# Dihydrodipicolinate reductase and an antibody Fv: questions and answers, edit by edit

The target is dihydrodipicolinate reductase from Enterobacterales.

Target sequence: MELAGKVKTANGYAHVSVEASFSRSVHGEQVEFLVTRSMNDHHLVVTHKLSGRMVCPIDFLATALEGAELAGRKALDSFLFGVGEKRFIDAVSRSTAS

Starting antibody, heavy (H:) and light (L:) variable domains, each numbered sequentially: VH: EVQLQQSGVELVRAGSSVKMSCKASGYTFTDYRMNWVKQRPGQGLEWIGYNYPGNGETTYNEKFKGKTTLTVDKSSNTAYMQLRSLTSEDSAVYFCARSEYDDGNPPFDYWGQGTTLTVSS VL: DIQMTQIPSSLSASLGDRVSISCRASQDILDFFNWYQQKPDGTIKLLIYFADELQSGVPSRFSGSGSGTDYSLTISNLEQEDIATYFCQQVAHKPWTFGGGTKLEIK

Here is the predicted structure of the unmutated complex.
């Protein structure tokens, strides 16, 4: 099954390709993430797989040097440290709960 | 009780520099970021950056990196912001505001009263 | 940079009214979103953080809602002390950015 076909960006919605997928423990829960690339401007982001929501950008040079998965994991680590893992789970649970 | 007391009104000439202060009390100074925010009439609020006294981190909004220098003095629980090469665009009210460093979104939970800076030609 | 578009820019209402202020982010900010109140004397305080969490000491007539890109502040039973300018803020991605503000007046 392909990723949801759009990710919200600063310039509106963009069609994406999946460059990597990985899971990570977040506040005691295993959470699935994707590294997605916009087909329009080739920006890379970490995407929350279940909701399709954009989480954080990934530096292009880091991707070129380290590959999509490792660059995505590092970007995600930095993002979660800044906003807090519990708050992140709360935010994505709102979008996936009925 | 948490208090952030800012230094008084500044009237300065264009081209000069100014340094304003924010003295913190009522909490452990090294546990929180100290943020600075600019407010011009009609321009809303702009985040300048912060110091984290706990580990010495300084982070700037790139827009202000060449304009400002943010420092702290842990012995006096005081944060400072220096503005250089002043122009009329720097005339504003400047606030300090603290935020949590660890875990969670960093709301600015306590604010200083603001320091008004007027830059004259 | 994430743009925060705040609507309306000004609002006039009567005591006891219920009013809502909206703020739209240029991208998903995952509820890392705050509301602030600036009184006419220039003092600023936190009202709501993480989209809907009420700060200690803030009256319960203030509430926040929304997620993703669309957020709102609702003030029920307007009181004279609620005359202020209200600002939204995102703290998901640096630089952290604020909305343009909503000036609330009592007619």
């Amino acid at each position: 099954m392909e990723l949801a076909g759009k990710v919200k960006t600063a310039n509106g919605y963009a069609h994406v390709s999946v460059e990597a997928s990985f899971s990570r423990s977040v506040h005691g829960e295993q959470v699935e993430f994707l590294v997605t690339r916009s087909m329009n401007d080739h920006h890379l982001v970490v995407t929350h797989k279940l909701s399709g929501r954009m989480v954080c950008p990934i530096d292009f040079l880091a991707t070129a040097l380290e590959g999509a998965e490792l660059a995505g994991r590092k970007a995600l680590d930095s993002f979660l440290f800044g906003v807090g893992e519990k708050r992140f789970i709360d935010a994505v649970s709102r979008s996936t709960a009925s | 009780e948490v208090q952030l007391q800012q230094s008084g009104v500044e009237l300065v000439r264009a081209g000069s520099s100014v340094k304003m202060s924010c003295k913190a009390s009522g909490y452990t100074f090294t546990d929180y970021r100290m943020n600075w925010v600019k407010q011009r009439p009609g321009q809303g609020l702009e985040w300048i950056g912060y110091n984290y006294p706990g580990n010495g981190e300084t982070t700037y909004n790139e827009k202000f990196k060449g304009k400002t220098t943010l420092t702290v003095d842990k012995s006096s629980n005081t944060a400072y912001m220096q503005l250089r090469s002043l122009t009329s665009e720097d005339s504003a009210v400047y606030f300090c505001a603290r935020s949590e460093y660890d875990d969670g979104n960093p709301p600015f939970d306590y604010w200083g009263q603001g320091t008004t800076l007027t830059v004259s030609s | 940079d994430i743009q925060m578009t705040q609507i309306p820019s000004s609002l006039s209402a009567s005591l006891g009214d219920r009013v809502s202020i909206s703020c739209r982010a240029s991208q998903d900010i995952l509820d890392f979103f705050n509301w602030y109140q600036q009184k006419p004397d220039g003092t600023i305080k936190l009202l709501i953080y993480f989209a809907d969490e009420l700060q200690s000491g803030v009256p319960s007539r203030f509430s926040g809602s929304g997620s993703g890109t669309d957020y709102s502040l609702t003030i029920s039973n307007l009181e004279q002390e609620d005359i202020a300018t209200y600002f939204c803020q995102q703290v998901a991605h640096k630089p952290w950015t604020f909305g343009g503000g909503t000036k609330l007046e009592i007619k």

Every structure and outcome below is computed by a prediction model that scores the interface; none has been tested by experiment.

## Round 1: L:F32S

Q: In CDR-L1, the aromatic F32 becomes a small, polar serine. What happens to predicted binding?

A: L:F32S is predicted to be harmful, so the baseline stays as it is. L:F32 lies against target V83 and R87. The model gives no trustworthy placement for the serine, but its small side chain probably gives up much of that contact.

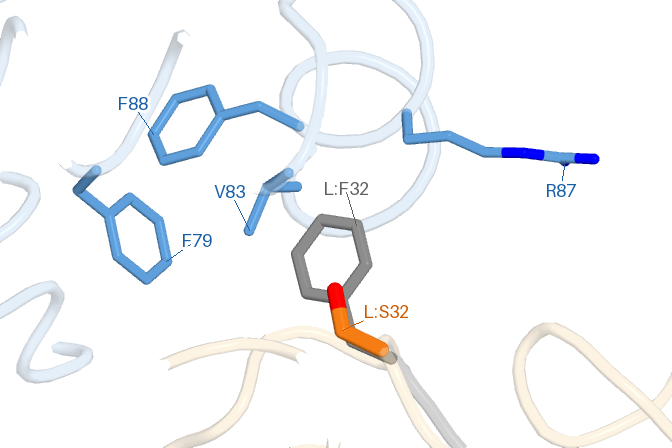
Close-up of L:F32S, with the old side chain in gray, the new one in orange and target residues F79, V83, R87 and F88 in blue. These views use one predicted model apiece and draw its polar contacts as dashes; the text follows the consensus of the predictions, so the two can differ.

## Round 2: H:N105D

Q: In CDR-H3, N105 becomes aspartate, similar in size but negatively charged. Does the charge matter?

A: Computed binding goes up, and H:D105 joins the baseline. Both side chains only graze target V83 and R87, so the contacts hardly change. A likely reason is the new negative charge near the positive R87.

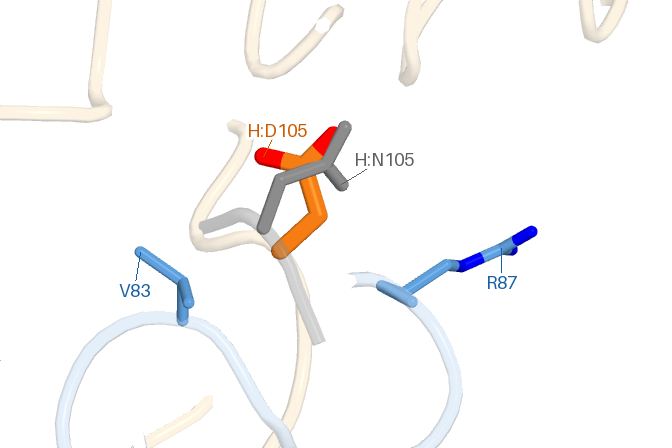
Close-up of H:N105D beside target V83 and R87.

## Round 3: L:F32Y with L:F50I

Q: F32 in CDR-L1 gains a hydroxyl as tyrosine, while F50 in CDR-L2 becomes the aliphatic isoleucine. How does the pair fare?

A: The pair is predicted to impair binding, and the baseline is kept. L:F32 packs against target V83 and R87; L:F50 covers R87, D90, A91 and R94. Isoleucine lacks the flat aromatic face that can sit against arginine, which may contribute, but the pose is uncertain and the two edits cannot be separated.

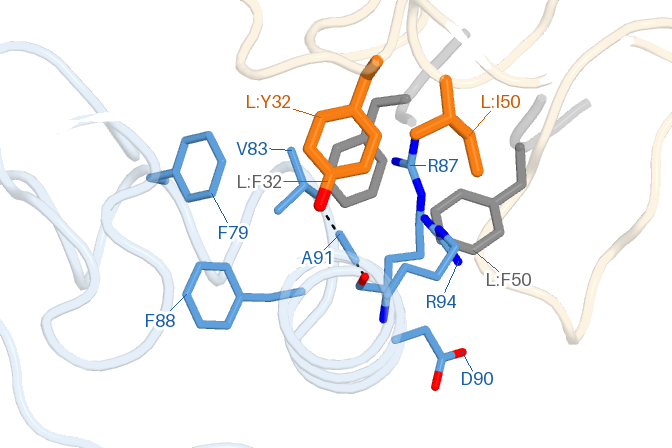
Close-up of L:F32Y and L:F50I with target F79, V83, R87, F88, D90, A91 and R94.

## Round 4: H:D105W with L:L30Q

Q: The new aspartate in CDR-H3 becomes a bulky tryptophan, and L30 in CDR-L1 becomes a polar glutamine. Is this a good trade?

A: The modelled interaction gets much weaker, and neither edit is kept. H:D105 sits lightly by target V83 and R87, and tryptophan removes its charge. L:L30 packs on R53, V55, F79 and F88, a largely greasy patch that glutamine probably suits less well. Which edit costs more is unknown, as the model is unsure of the new arrangement.

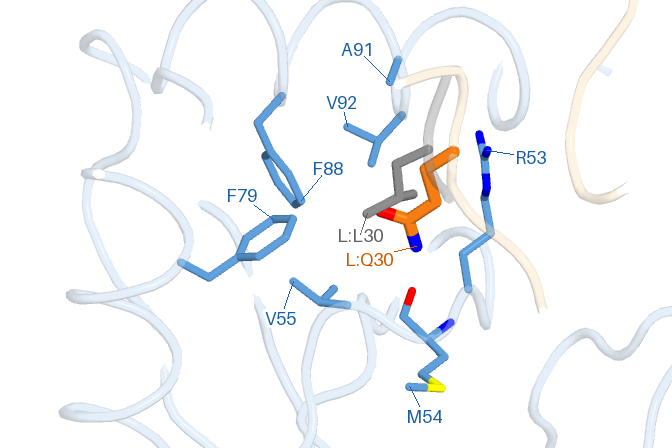
Close-up of L:L30Q, the variant laid onto the earlier design's pose, with target R53, M54, V55, F79, F88, A91 and V92.

## Round 5: H:Y101H

Q: Y101 in CDR-H3 becomes histidine, a smaller and more polar ring. Can it stand in?

A: On its own, this edit is predicted to be strongly deleterious, so H:Y101 remains in the baseline. The tyrosine packs on target F81. Histidine offers less aromatic surface for that contact, a possible reason, though its own contacts cannot be read with confidence.

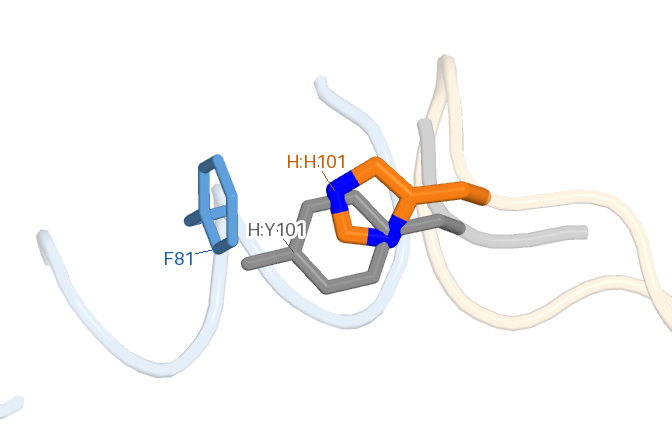
Close-up of H:Y101H beside target F81.

## Round 6: L:E53S

Q: In CDR-L2, the acidic E53 becomes a short, neutral serine. What does the loss of charge do?

A: Computed binding drops sharply, and L:E53 stays. The glutamate forms a salt bridge with target R87. Serine has no charge with which to replace it, which probably explains much of the fall, even though the variant's pose is not reliable.

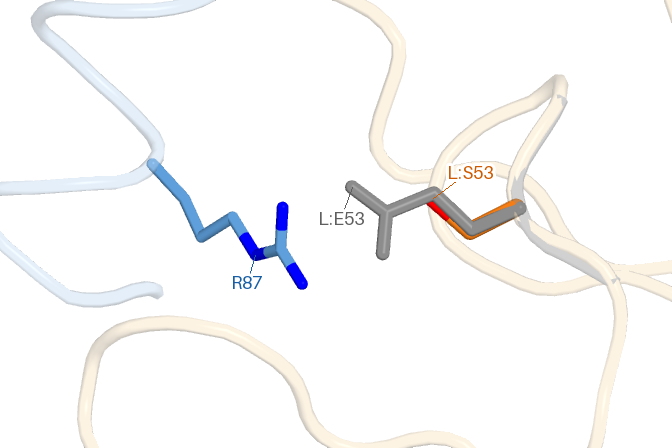
Close-up of L:E53S, the variant laid onto the earlier design's pose, with target R87.

## Round 7: H:D102M with H:G104Q and L:L30Y

Q: Two CDR-H3 residues grow into methionine and glutamine, while L30 in CDR-L1 becomes tyrosine. Does more side chain help?

A: The trio is predicted to be very harmful, and the baseline is unchanged. H:D102 merely brushes target F81, and H:G104 brushes G82, V83 and G84; L:L30 has the fuller contact, with R53, V55, F79 and F88. Added bulk in CDR-H3 may fit poorly, but no single edit can be blamed.

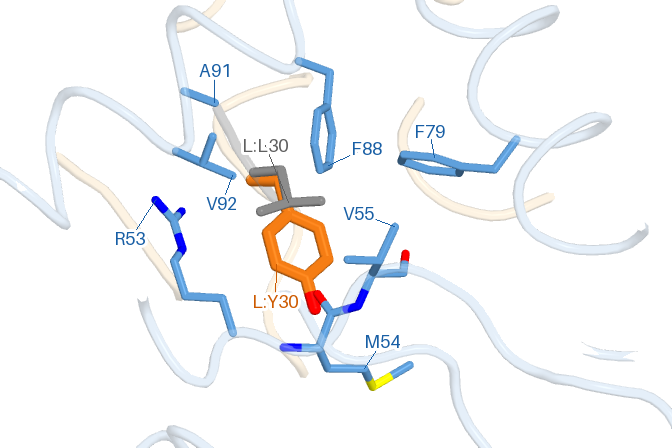
Close-up of L:L30Y, the variant laid onto the earlier design's pose, with target R53, M54, V55, F79, F88, A91 and V92.

## Round 8: H:D105Y with L:E53D

Q: H:D105 becomes a large, neutral tyrosine, and L:E53 becomes aspartate, with the same charge on a shorter side chain. Do they hold?

A: They do not: predicted binding is badly impaired, and both are left out. H:D105 has only light contact with target V83 and R87, while L:E53 bridges R87. Together the edits remove one negative charge and shorten the reach of another, a plausible but unproven reason.

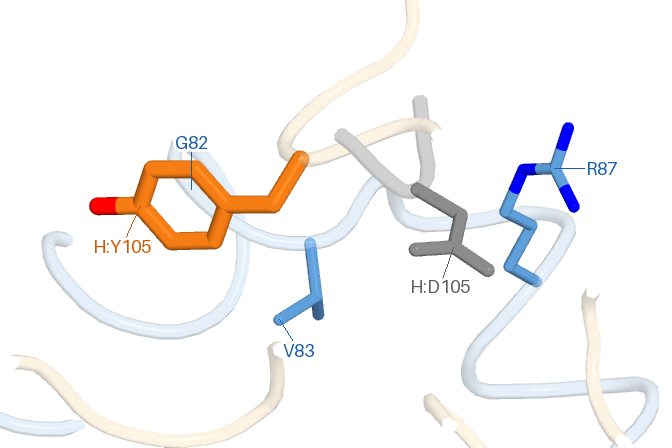
Close-up of H:D105Y with target G82, V83 and R87.

## Round 9: L:F50R

Q: F50 in CDR-L2 becomes a long, positively charged arginine. Will the target accept it?

A: The modelled interaction becomes far weaker, and L:F50 is retained. The phenylalanine lies against target R87, D90, A91 and R94. Arginine loses the aromatic ring and probably sets a positive charge near two others, although its modelled position is doubtful.

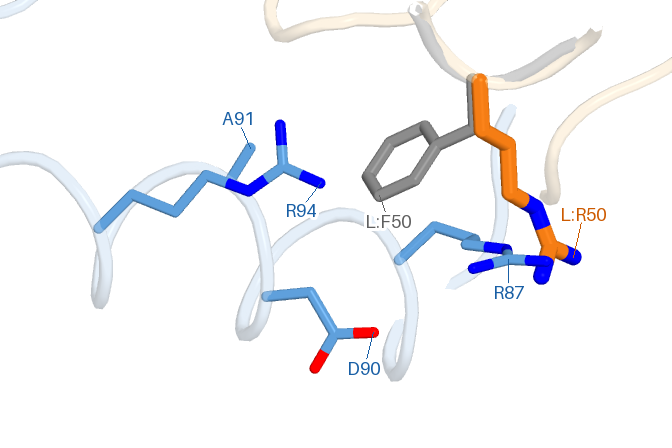
Close-up of L:F50R, the variant laid onto the earlier design's pose, with target R87, D90, A91 and R94.

## Round 10: H:Y101H with L:D31E and L:V91G

Q: The histidine edit at H:101 returns, now with a longer acid at L:31 in CDR-L1 and a glycine at L:91 in CDR-L3. Does the company change the result?

A: The combination is predicted to be about neutral, and the baseline stands. H:H101 keeps only light contact with target F81. L:D31 packs on A91 and R94 and bridges R94, whereas L:E31 bridges R53 instead. L:V91 and its glycine replacement both just touch V83. The partners may offset the cost seen for histidine alone, but the contacts do not show which one would.

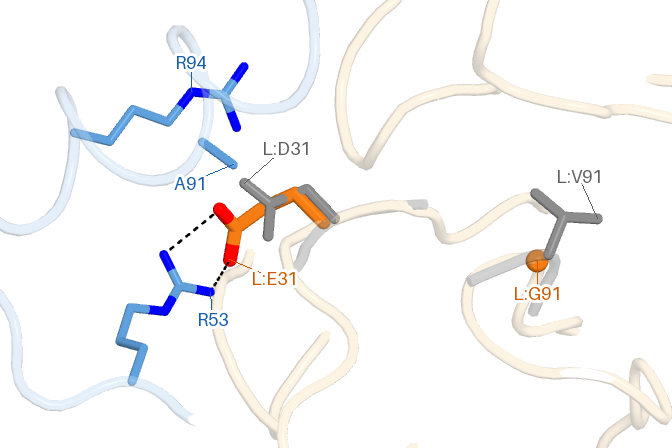
Close-up of L:D31E and L:V91G with target R53, A91 and R94.

## Round 11: H:D103E with L:L30F

Q: D103 in CDR-H3 lengthens to glutamate, and L30 in CDR-L1 becomes phenylalanine. What does the pair do?

A: The pair is predicted to be beneficial, and both edits enter the baseline. L:F30 packs on target R53, M54, V55, F88, A91 and V92, where leucine met R53, V55, F79 and F88. H:D103 brushed V83 and G84; H:E103 has no lasting contact. Some contacts by L:Q27, L:F50 and L:H93 disappear. The larger aromatic surface at L:30 is a likely source of the gain, though not an isolated one.

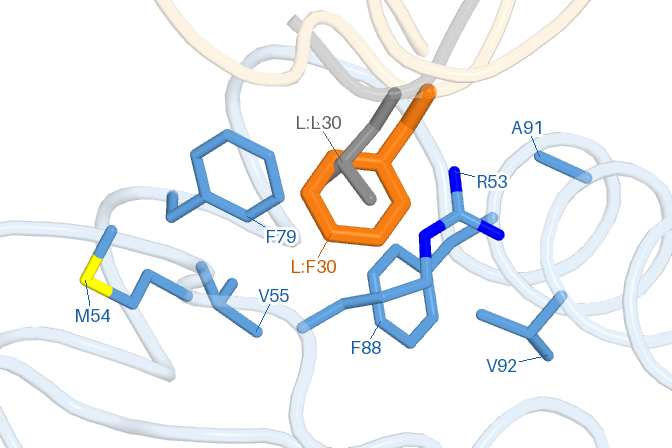
Close-up of L:L30F with target R53, M54, V55, F79, F88, A91 and V92.

## Round 12: L:D52R

Q: In CDR-L2, the acidic D52 becomes the basic arginine. What does reversing the charge do?

A: It is predicted to improve binding, and L:R52 is carried forward. This is surprising: L:D52 forms a salt bridge with target R94, while L:R52 places a like charge nearby and packs against it. L:D28 also gains packing on R53, and the L:H93 side chain hydrogen bonds to the backbone of V55. These contacts may compensate, but they do not fully explain the gain.

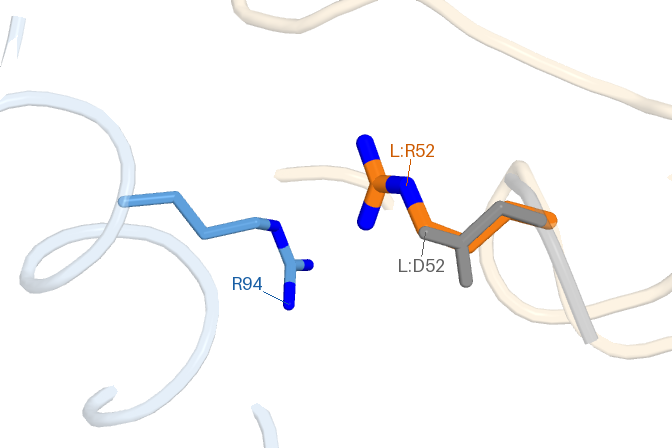
Close-up of L:D52R beside target R94.

## Round 13: L:D28G with L:Y49I

Q: D28 in CDR-L1 loses its side chain as glycine, and the framework residue Y49 becomes isoleucine. Is either side chain needed?

A: The two edits together are predicted to be harmful, so neither is adopted. L:D28 packs on target R53 and forms a salt bridge with it; glycine only skims M54, V55, P57 and F79. At L:49, a light touch moves from R87 to R94. Losing the charge pair is a reasonable suspect, but the whole pose also shifts.

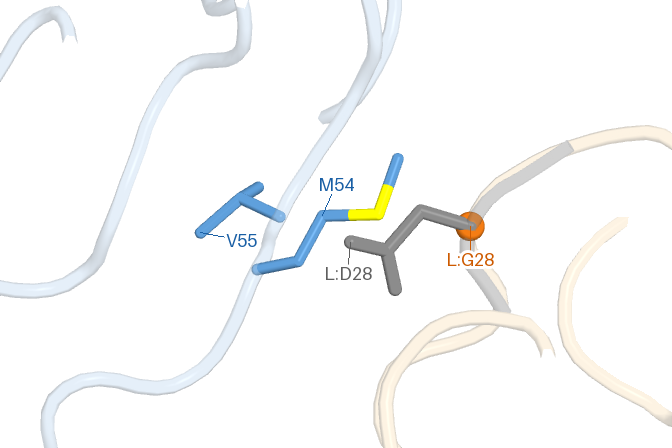
Close-up of L:D28G, the old binder laid onto the new pose, with target M54 and V55.

## Round 14: H:E103V with H:D105Y

Q: Two acids in CDR-H3 are replaced, E103 by valine and D105 by tyrosine. Does extra greasy surface pay?

A: Computed binding falls steeply, and both acids stay. H:E103 barely meets target G84, and valine has no steady contact. H:D105 shares a backbone-to-backbone hydrogen bond with G82; H:Y105 packs on G82 and V83 instead. More packing does not rescue the pair, perhaps because negative charge near R87 is lost.

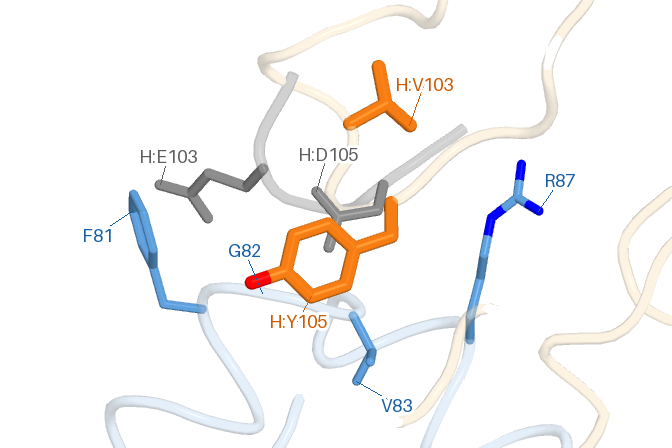
Close-up of H:D105Y and H:E103V with target F81, G82, V83 and R87.

## Round 15: L:D28L with L:F30T and L:Y49L

Q: L:D28 and L:Y49 become leucine, while L:F30 shrinks to threonine. What is the combined effect?

A: The trio is predicted to be severely deleterious, and the baseline holds. L:D28 pairs with target R53, L:F30 packs on R53, M54, V55, F88 and V92, and L:Y49 lightly touches R87. Leucine cannot keep the charge pair and threonine has much less surface, so both may contribute. No dependable new pose separates them.

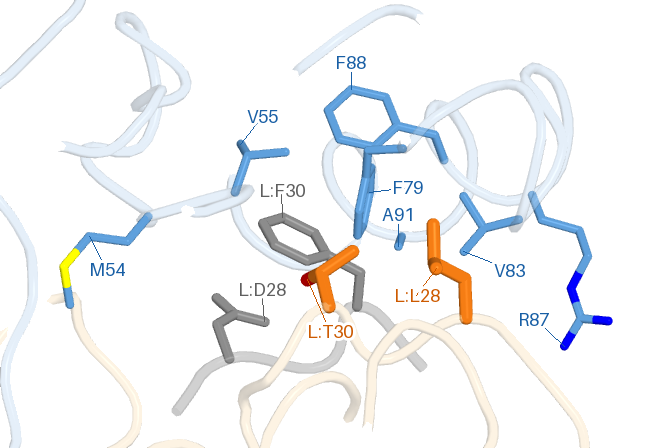
Close-up of L:F30T and L:D28L with target M54, V55, F79, V83, R87, F88 and A91.

## Round 16: H:E103L with L:F30D and L:R52Q

Q: H:E103 becomes leucine, L:F30 becomes aspartate, and L:R52 becomes a neutral glutamine. How do they do together?

A: The modelled interaction weakens greatly, and none is kept. L:F30 sits among target R53, M54, V55, F88 and V92; a charged aspartate is probably a poor match for the greasy part of that patch. L:R52 packs on R94, and H:E103 scarcely touches G84. The shares of blame remain unknown.

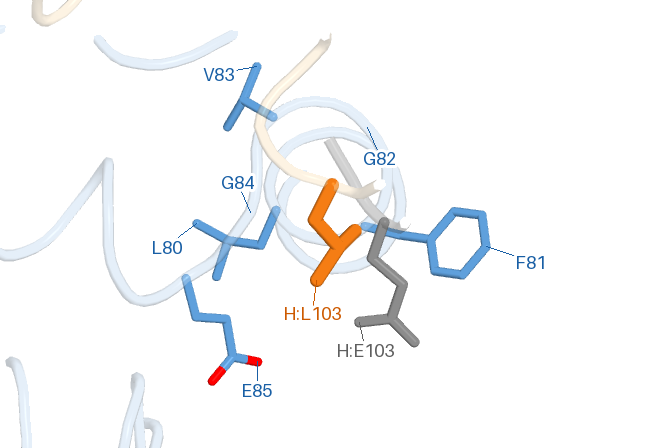
Close-up of H:E103L, the variant laid onto the earlier design's pose, with target L80, F81, G82, V83, G84 and E85.

## Round 17: H:E103D with L:F30L and L:H93F

Q: H:103 and L:30 return to their starting residues, and H93 in CDR-L3 becomes phenylalanine. Is anything lost?

A: A great deal, by prediction, and the baseline is unchanged. L:F30 gives up its aromatic ring among target R53, M54, V55, F88 and V92. L:H93 packs on C56 and F79, and its side chain hydrogen bonds to the backbone of V55; phenylalanine cannot make that bond. Either loss may matter, but the result belongs to the trio.

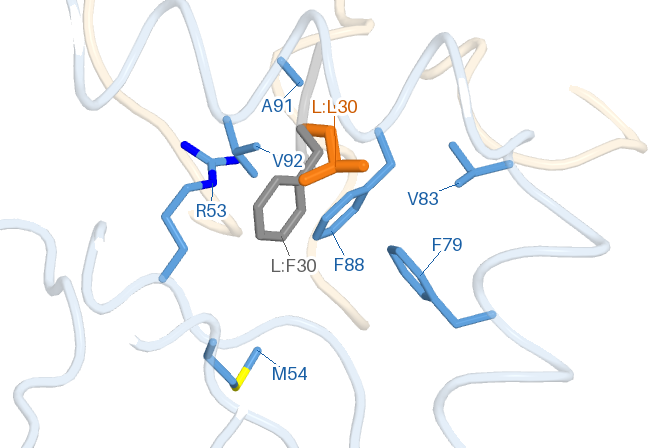
Close-up of L:F30L with target R53, M54, F79, V83, F88, A91 and V92.

## Round 18: H:P106N with L:F32S and L:Y49Q

Q: P106 in CDR-H3 becomes asparagine, the serine edit at L:32 returns, and framework Y49 becomes glutamine. What now?

A: This trio is predicted to be helpful, and all three edits join the baseline. L:S32 only grazes target V83, where phenylalanine packed on V83 and R87. H:N106 and L:Q49 make no steady contact. Elsewhere, H:D105 packs on G82, L:F30 regains F79 and L:S67 packs on R94, while L:H93 loses its hydrogen bond. These shifts may outweigh the losses, but they do not identify the edit responsible.

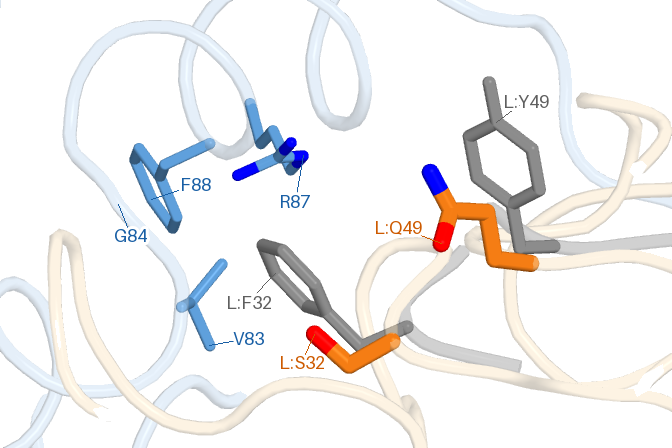
Close-up of L:F32S and L:Y49Q with target V83, G84, R87 and F88.

## The design after the last round

The overall best is the round 18 design, predicted to be far better than the start. It carries H:D103E, H:N105D, H:P106N, L:L30F, L:F32S, L:Y49Q and L:D52R.

Final sequence: VH: EVQLQQSGVELVRAGSSVKMSCKASGYTFTDYRMNWVKQRPGQGLEWIGYNYPGNGETTYNEKFKGKTTLTVDKSSNTAYMQLRSLTSEDSAVYFCARSEYDEGDNPFDYWGQGTTLTVSS VL: DIQMTQIPSSLSASLGDRVSISCRASQDIFDSFNWYQQKPDGTIKLLIQFARELQSGVPSRFSGSGSGTDYSLTISNLEQEDIATYFCQQVAHKPWTFGGGTKLEIK

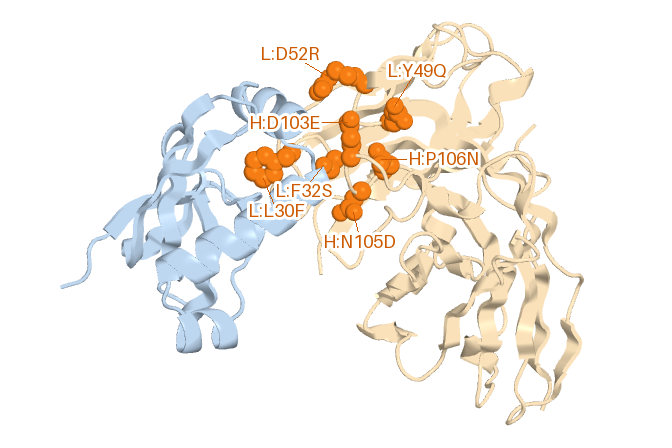
The whole final complex, target in pale blue and binder in pale orange, with side chains that differ from the start as orange spheres.

## What this target wants from a binder

The predictions favor a broad aromatic side chain at L:30, lying across target R53, M54, V55, F79, F88, A91 and V92. Every replacement of L:F30 loses ground, though always alongside other edits. An aromatic at L:50, against R87, is also favored: arginine alone is strongly harmful there.

The target's arginines favor acids in particular places: L:D28 by R53, L:D31 by R94 and H:D105 near R87. L:E53 matters in the early baseline, where serine alone is costly, yet it is not among the main contacts of the final design. Charge is no universal rule, since L:R52 helps beside R94.

H:Y101 suits F81, although histidine is tolerated in one combination. L:32 also depends on context: serine hurts alone but appears in the best design. The predictions advise against large neutral residues at H:105, polar or small ones at L:30, and judging any edit by its contact list alone.